# Side-chain swaps in a minibinder for a STAS/SEC14 domain protein

The target is a STAS/SEC14 domain-containing protein from a Betaproteobacteria bacterium.

Target sequence: MQYKIAMESGFLRADLLERETAEETRRFLRAVVFESVRHRCPRVLVHVRSSKTLFTVERYGVLETFKRLASDPAHRIALVGDTVEMGMSHDYVALLARQQGITLRNFQNEPQAIEWVRDRRQPEERRHQSEQTAGAPLERRQNQRRKPPADGSPDPTPA

Starting binder: MKKLEKKIRKALKKFKKIVKKSGSKEIRKIYRKFKNQFKKKLKKIGSEKDIENLRDFYKLFKLFVKVLEKQ

Predicted complex (target, then binder):
Amino acid sequence: MQYKIAMESGFLRADLLERETAEETRRFLRAVVFESVRHRCPRVLVHVRSSKTLFTVERYGVLETFKRLASDPAHRIALVGDTVEMGMSHDYVALLARQQGITLRNFQNEPQAIEWVRDRRQPEERRHQSEQTAGAPLERRQNQRRKPPADGSPDPTPA
Amino acid sequence: MKKLEKKIRKALKKFKKIVKKSGSKEIRKIYRKFKNQFKKKLKKIGSEKDIENLRDFYKLFKLFVKVLEKQ
Repeated sequence: MQYKIAMESGFLRADLLERETAEETRRFLRAVVFESVRHRCPRVLVHVRSSKTLFTVERYGVLETFKRLASDPAHRIALVGDTVEMGMSHDYVALLARQQGITLRNFQNEPQAIEWVRDRRQPEERRHQSEQTAGAPLERRQNQRRKPPADGSPDPTPA
Repeated sequence: MKKLEKKIRKALKKFKKIVKKSGSKEIRKIYRKFKNQFKKKLKKIGSEKDIENLRDFYKLFKLFVKVLEKQ
């Protein structure tokens, strides 16, 4: 088993490769939650590749782990698999998640998952940094007078 | 093996009744995925690993049926 967890624009990407056991699943999911908390990012995409399809999802603590993210009302968990079987296992997780108030969806492809997990508004993580900057850039767009605009240079302005 | 195939067919009939009662397009899609995958897996059995995979898949399917029956 190998995995990579990286912060992207508006969501945490968790790529899981060659997962075969319950222990590997629990280890991976604990790492995902740790990184989600550390980055203050409740929006997570999990992409599972070349892995054994698991038939007893409760045995692996998947929902208990994802429920920790559900305390944040902005949480979204997107699952993507690379086989029809994995996608069907993810369909079952989504069904159980719905019953527990966990905002979790299964997707056939990454582009749809990314679009949904980021929401149609500005990404939450960019909102923390660039909402101060974007609040500041909205004020900076209002405040373009504070920095010389390109046109504030009198040389390009013909009399 | 023939016992498992019979169990699969029985469970598919039960799921189909649930689909008809619900009227849900989402549940119908899930049913079609299972039906197609079972057909595919039953044709492809050539090893002990294939049989184990089919049993695991059947267990997932039964969990789906159990959850949907509660509704």

Every structure here, and every gain, loss or tie, is a computed estimate rather than a measurement.

## 1. L63Y

The starting design is our incumbent, the best so far. Its L63, in helix 3, rests against target Y92. How does predicted binding shift, if at all, with L63Y?

Result: It shifts downward, and leucine stays.

Tyrosine keeps the Y92 contact and also reaches target T56. The contacts don't explain the decline, though a rigid ring may fit awkwardly here.

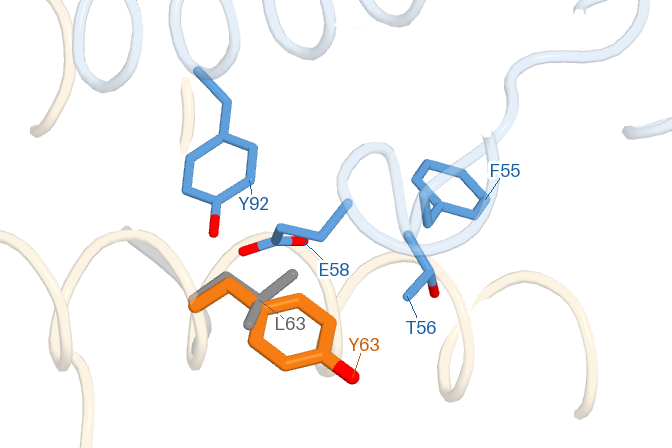
L63Y near target F55, T56, E58 and Y92, with the old side chain gray, the new one orange and target residues blue. Only one of the repeated predictions is pictured each time, with dashes for its possible hydrogen bonds; some don't hold up in repeat predictions, and the text doesn't count them.

## 2. F57Y

Binder F57, also in helix 3, lies against E85 and M88 on a target helix. Does F57Y undermine what the incumbent already does well?

Result: Yes, it undermines predicted binding.

Tyrosine touches the same residues. Perhaps the site is already crowded and has little room for an added hydroxyl.

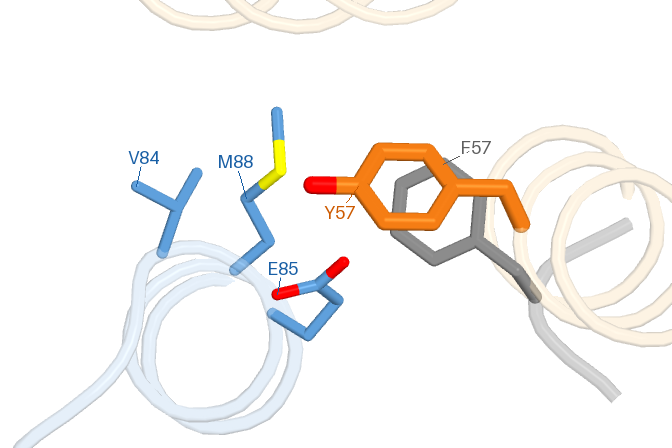
F57Y beside target V84, E85 and M88.

## 3. K59P

Binder K59 sits in helix 3 with no lasting target contact. Where does K59P land relative to the incumbent?

Result: Below it, in the prediction.

Proline makes no steady contact either, and binder K33 loses touch with target M88. Lacking a backbone NH, proline probably disturbs the helix that presents the neighboring interface residues.

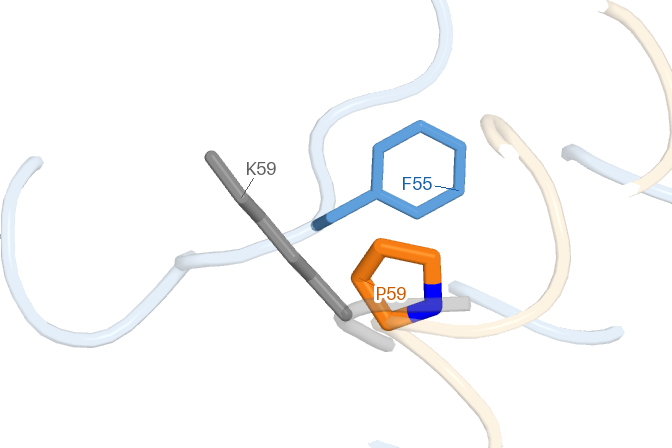
K59P with target F55.

## 4. L60A

Binder L60, in helix 3, nestles among target F55, S89 and Y92. Does L60A damage the interface?

Result: Yes, predicted binding suffers badly.

The variant cannot be placed reliably on the target, so there are no new contacts to read. Alanine's methyl group is probably too small to fill the space between the target's aromatic rings.

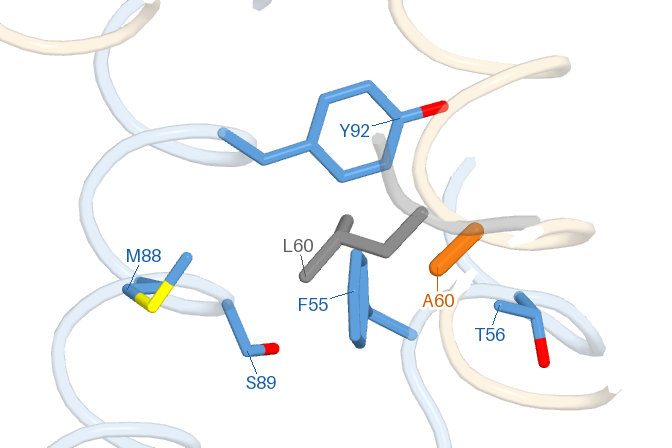
L60A among target F55, T56, M88, S89 and Y92.

## 5. L63K

Back to binder L63 and its contact with target Y92. Which way, if any, does L63K move predicted binding?

Result: Upward, and this variant becomes the incumbent.

Lysine still lies against Y92, while adding a hydrogen bond to the backbone of target F55 and a salt bridge with target E58. Its flexible carbon chain seems to stand in for leucine, while its charged tip finds partners that neither leucine nor tyrosine engaged.

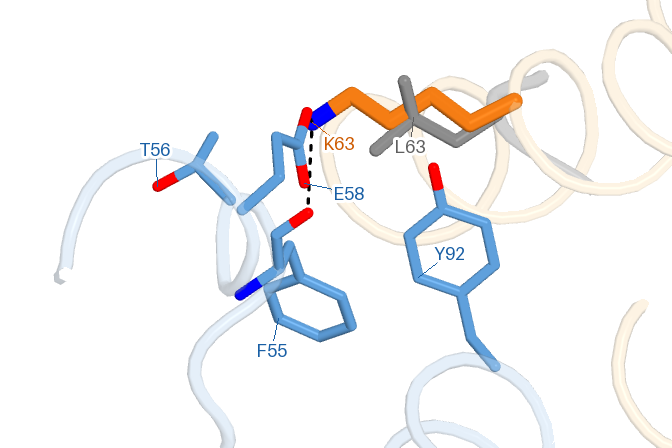
L63K with target F55, T56, E58 and Y92.

## 6. F57T

In the new incumbent, binder F57 touches target F55 and M88. Does F57T undercut this design?

Result: No, it builds on it in the prediction, and F57T is carried forward.

Threonine only grazes those residues, but binder L60 now reaches target M88. Removing the ring may let the helix settle more comfortably, a reading that also fits the decline with the larger tyrosine.

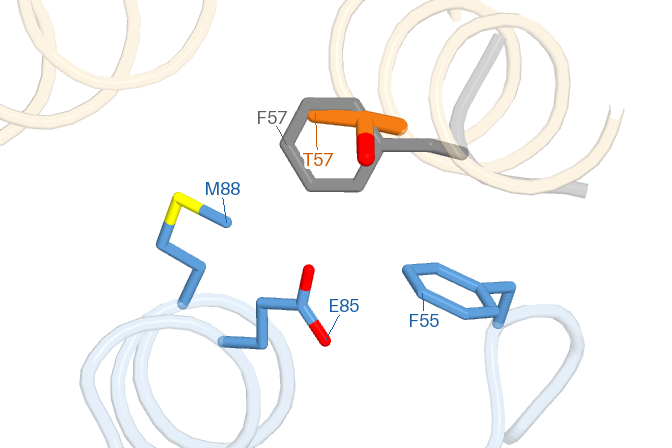
F57T near target F55, E85 and M88.

## 7. F34H

Binder F34, in helix 2, leans on target M88. Where does F34H stand against the incumbent?

Result: It is predicted to fall below it.

Histidine touches target M88, D91 and Y92 and hydrogen-bonds to D91, but the pose shifts. Binder E26, I30 and F38 gain contacts with target R98, L95 and M88, respectively. Meanwhile, binder D56 leaves target F55, L60 leaves M88, and K63 loses its backbone hydrogen bond. Helix 2's gains apparently fail to repay helix 3's losses.

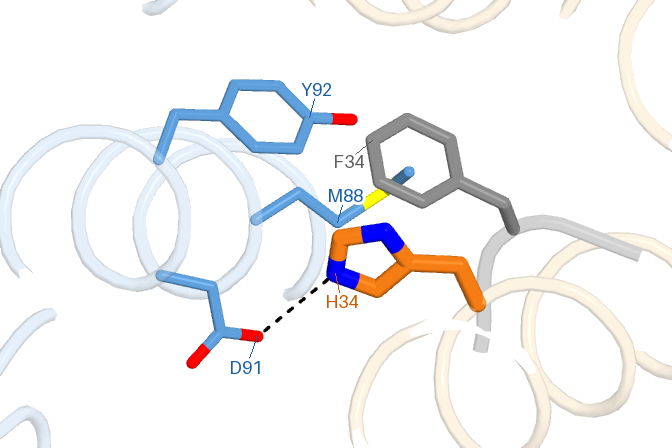
F34H beside target M88, D91 and Y92.

## 8. K70S

Binder K70, near the end of helix 3, has no steady partner on the target. Does K70S harm the interface?

Result: No, predicted binding holds about level, and the swap is not adopted.

Serine just brushes target Q99, probably too lightly to matter.

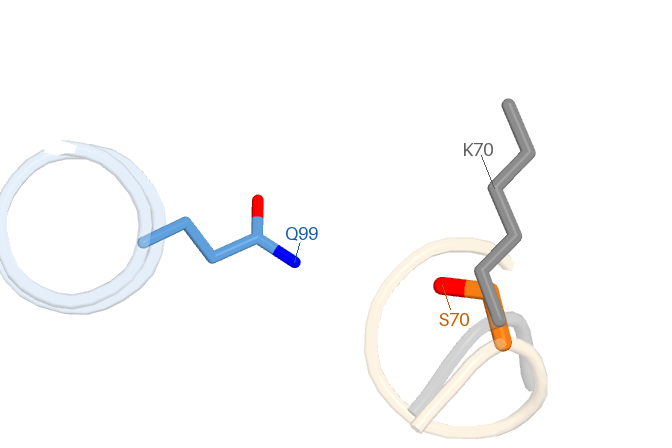
K70S with target Q99.

## 9. L60I

Binder L60 now touches target F55, M88 and Y92. How does predicted binding respond to L60I?

Result: It shifts downward.

Isoleucine keeps F55 and M88 but trades Y92 for target S89. Binder K59 and K63 gain contact with F55, and V67 with Y92, while I30 loses target D91 and K63 loses target E58. Isoleucine matches leucine in size but branches closer to the backbone, so this site appears to care about shape as well as the bulk that alanine lacked.

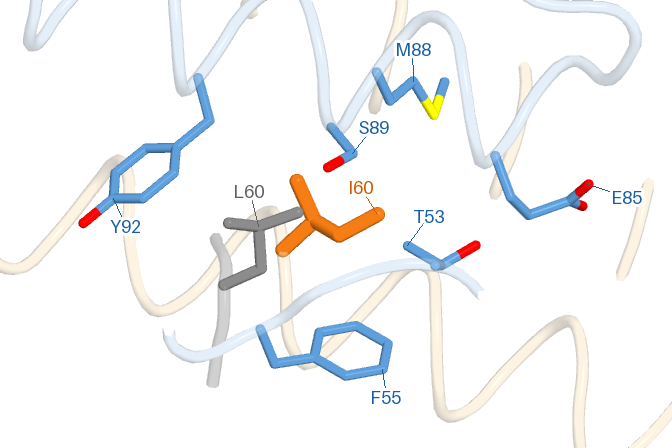
L60I among target T53, F55, E85, M88, S89 and Y92.

## 10. F64T + K70S

In helix 3, binder F64 lies against target D91, Y92 and L95, while K70 has no steady contact. Does F64T + K70S undermine the incumbent?

Result: No, it improves predicted binding, and both swaps are carried forward.

T64 only skims Y92 and L95, S70 hydrogen-bonds to target Q99, and binder V67 gains contact with Y92. Losing the ring may let this end of the helix sit closer. K70S alone was a tie, which points to F64T or to the combination, but F64T is never tried alone.

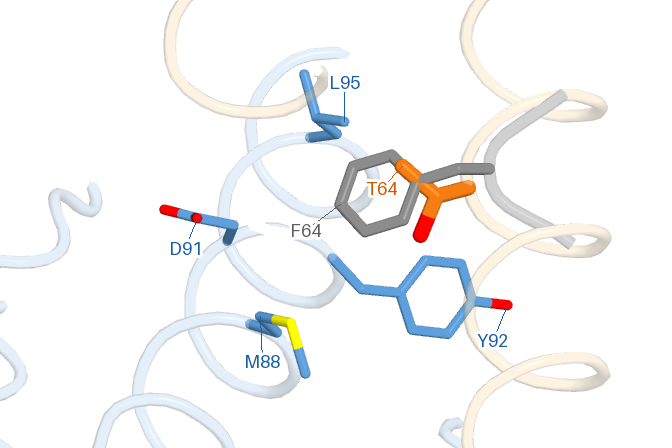
F64T, one swap of the pair, near target M88, D91, Y92 and L95.

## 11. F34H

In this newer incumbent, binder F34 still rests on target M88. Where does F34H land this time?

Result: Far below the incumbent, by prediction.

Histidine keeps the M88 contact, without a hydrogen bond to target D91. Binder F38 and T57 gain contact with M88 and Q71 with target Q99, while K33 loses M88. Both histidine trials suggest that a nonpolar ring suits this methionine better, though the contacts don't explain the size of this drop.

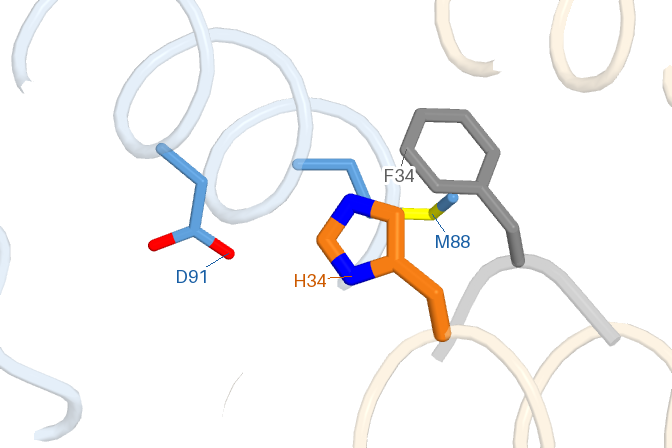
F34H with target M88 and D91.

## 12. I45L

Binder I45 lies in a loop and makes no steady target contact. Does I45L hurt the interface?

Result: No, binding is expected to hold about level, and the incumbent keeps isoleucine.

Leucine also stays clear of the target. Exchanging these isomers probably matters little so far from the interface.

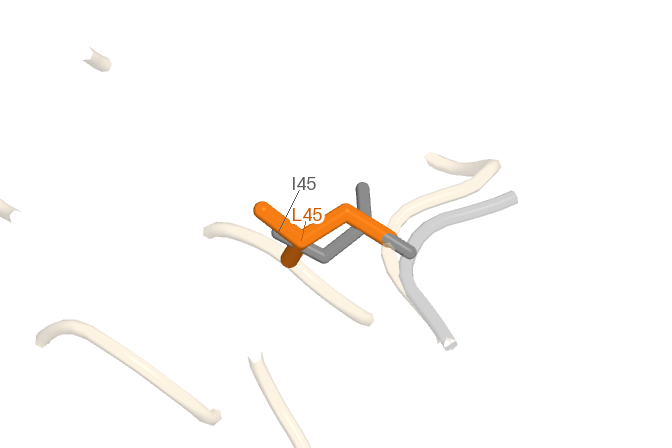
I45L, with no target residue close enough to be drawn.

## 13. V67N

Binder V67, in helix 3, sits against target Y92, L95 and L96. What does V67N do to predicted binding?

Result: It shifts sharply downward.

Asparagine gives up those contacts and hydrogen-bonds to target Q99, while binder S70 loses its own bond to Q99. The swap thus seems to abandon a hydrophobic patch merely to move a hydrogen bond from one binder residue to another.

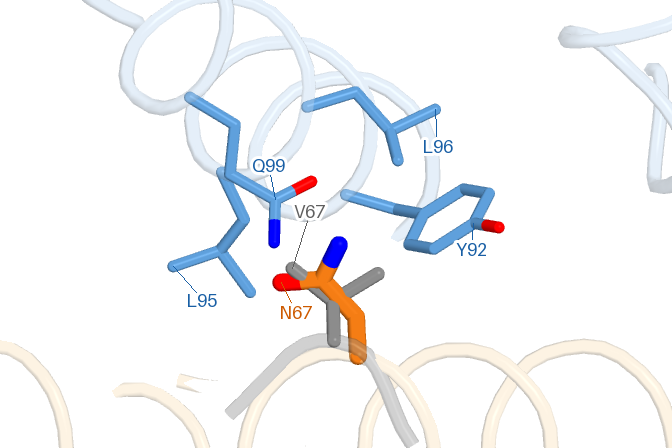
V67N near target Y92, L95, L96 and Q99.

## 14. K41R

Binder K41, in helix 2, lies against target E85 and forms a salt bridge with it. Does K41R undermine the incumbent?

Result: Yes, predicted binding weakens.

Arginine preserves both interactions, but binder Q37 loses target V84 and binder N53 loses its hydrogen bond to E85. The broader guanidinium group may crowd out neighbors, so matching the charge seems insufficient.

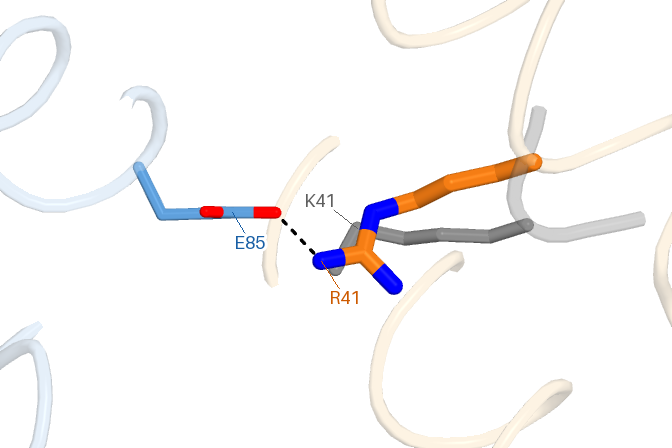
K41R with target E85.

## 15. E26K + K63E

Binder E26, in helix 2, forms a salt bridge with target R98, and K63's steady contact is now with target Y92. Where does E26K + K63E land relative to the incumbent?

Result: Far below it, in the prediction.

K26 has no steady partner, and E63 touches target T56 and Y92. The backbone of binder V67 gains a hydrogen bond to target Q99, while binder N53 loses its bond to target E85. Like charges may now repel, at target R98 and perhaps near target E58, but the two swaps' shares cannot be separated.

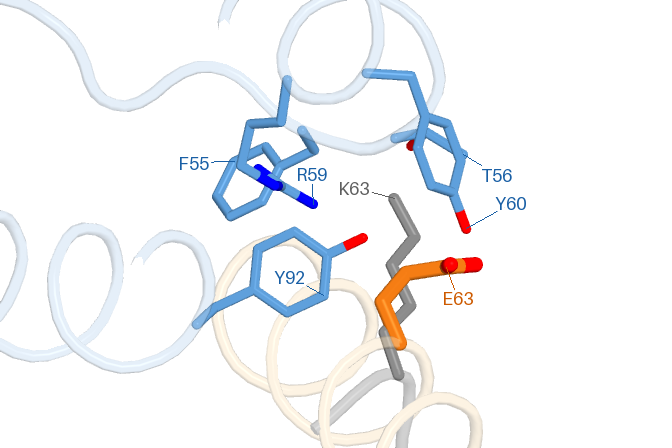
K63E, one swap of the pair, near target F55, T56, R59, Y60 and Y92.

## 16. D56Y

Binder D56, in helix 3, touches F55 in a target loop. Does D56Y damage the interface?

Result: Yes, predicted binding suffers.

Tyrosine keeps F55 and adds contact and a hydrogen bond with target T53. Binder K59 and K63 also reach F55, but L60 loses it, and binder N53 loses its bond to target E85. The large ring may win its contacts by displacing more useful ones.

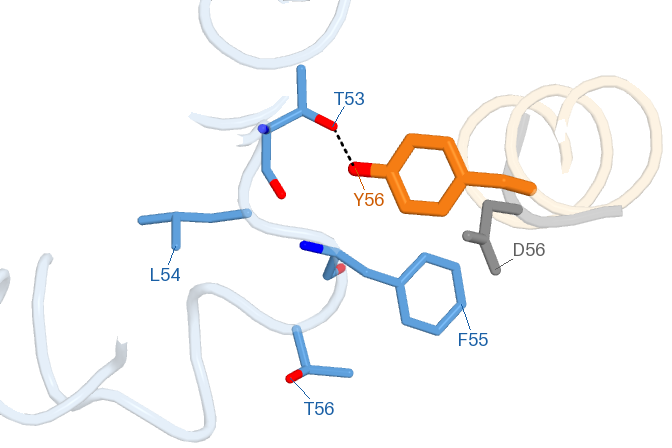
D56Y beside target T53, L54, F55 and T56.

## 17. K33H + D56V

Binder K33, in helix 2, lies along target M88 and forms a salt bridge with target D91, while binder D56 touches target F55. How does predicted binding shift with K33H + D56V?

Result: It shifts far downward.

No reliable placement emerges for this variant. Histidine, shorter and mostly uncharged, probably cannot replace the salt bridge, and valine is less suited to helices than many residues, but neither swap is tested alone.

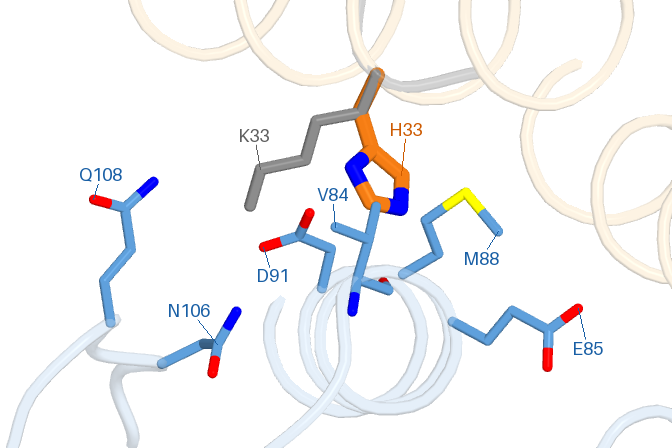
K33H in the variant overlaid on the earlier design's pose, with target V84, E85, M88, D91, N106 and Q108.

## The final design and what this target wants

The best design comes from trial 10 and carries F57T + L63K + F64T + K70S. It is predicted to bind far better than the start, with a confidently modelled interface.

Final binder: MKKLEKKIRKALKKFKKIVKKSGSKEIRKIYRKFKNQFKKKLKKIGSEKDIENLRDTYKLFKKTVKVLESQ

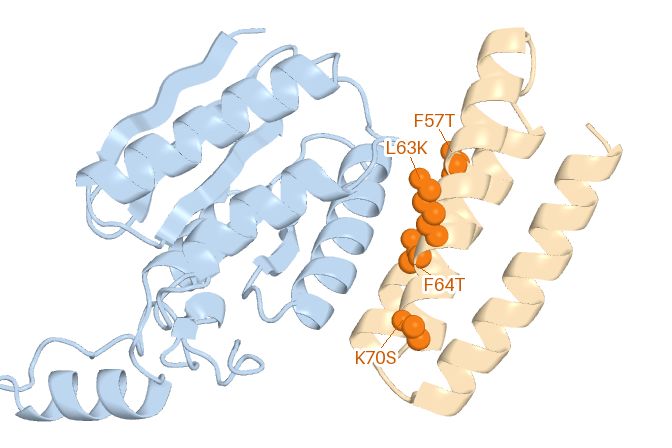
The final complex, with the target pale blue, the binder pale orange and the side chains that differ from the start as orange spheres.

The predictions favor a well-fitted hydrophobic center: binder leucine at 60 among target F55, M88, S89 and Y92, valine at 67 against Y92, L95 and L96, and phenylalanine at 34 on M88. They prefer small threonine to an aromatic ring at binder 57, and also at 64 when paired with serine at 70. Lysine is favored at binder 63, although only its Y92 contact persists in the final model.

Around that center, the favored design pairs binder E26 with target R98, K33 with D91, and K41 with E85. Binder N53 and S70 hydrogen-bond to target E85 and Q99, respectively, and binder D56 rests on F55. Several of these roles are inferred from contacts or paired swaps only.

The predictions argue against shrinking or reshaping binder L60, putting polar groups at 34 or 67, adding bulk at 41, 56 or 57, placing proline within helix 3, and reversing the charges at 26 and 63 together. Here, extra contacts are a poor guide to predicted binding, and a swap is best judged by what it does to its neighbors as well.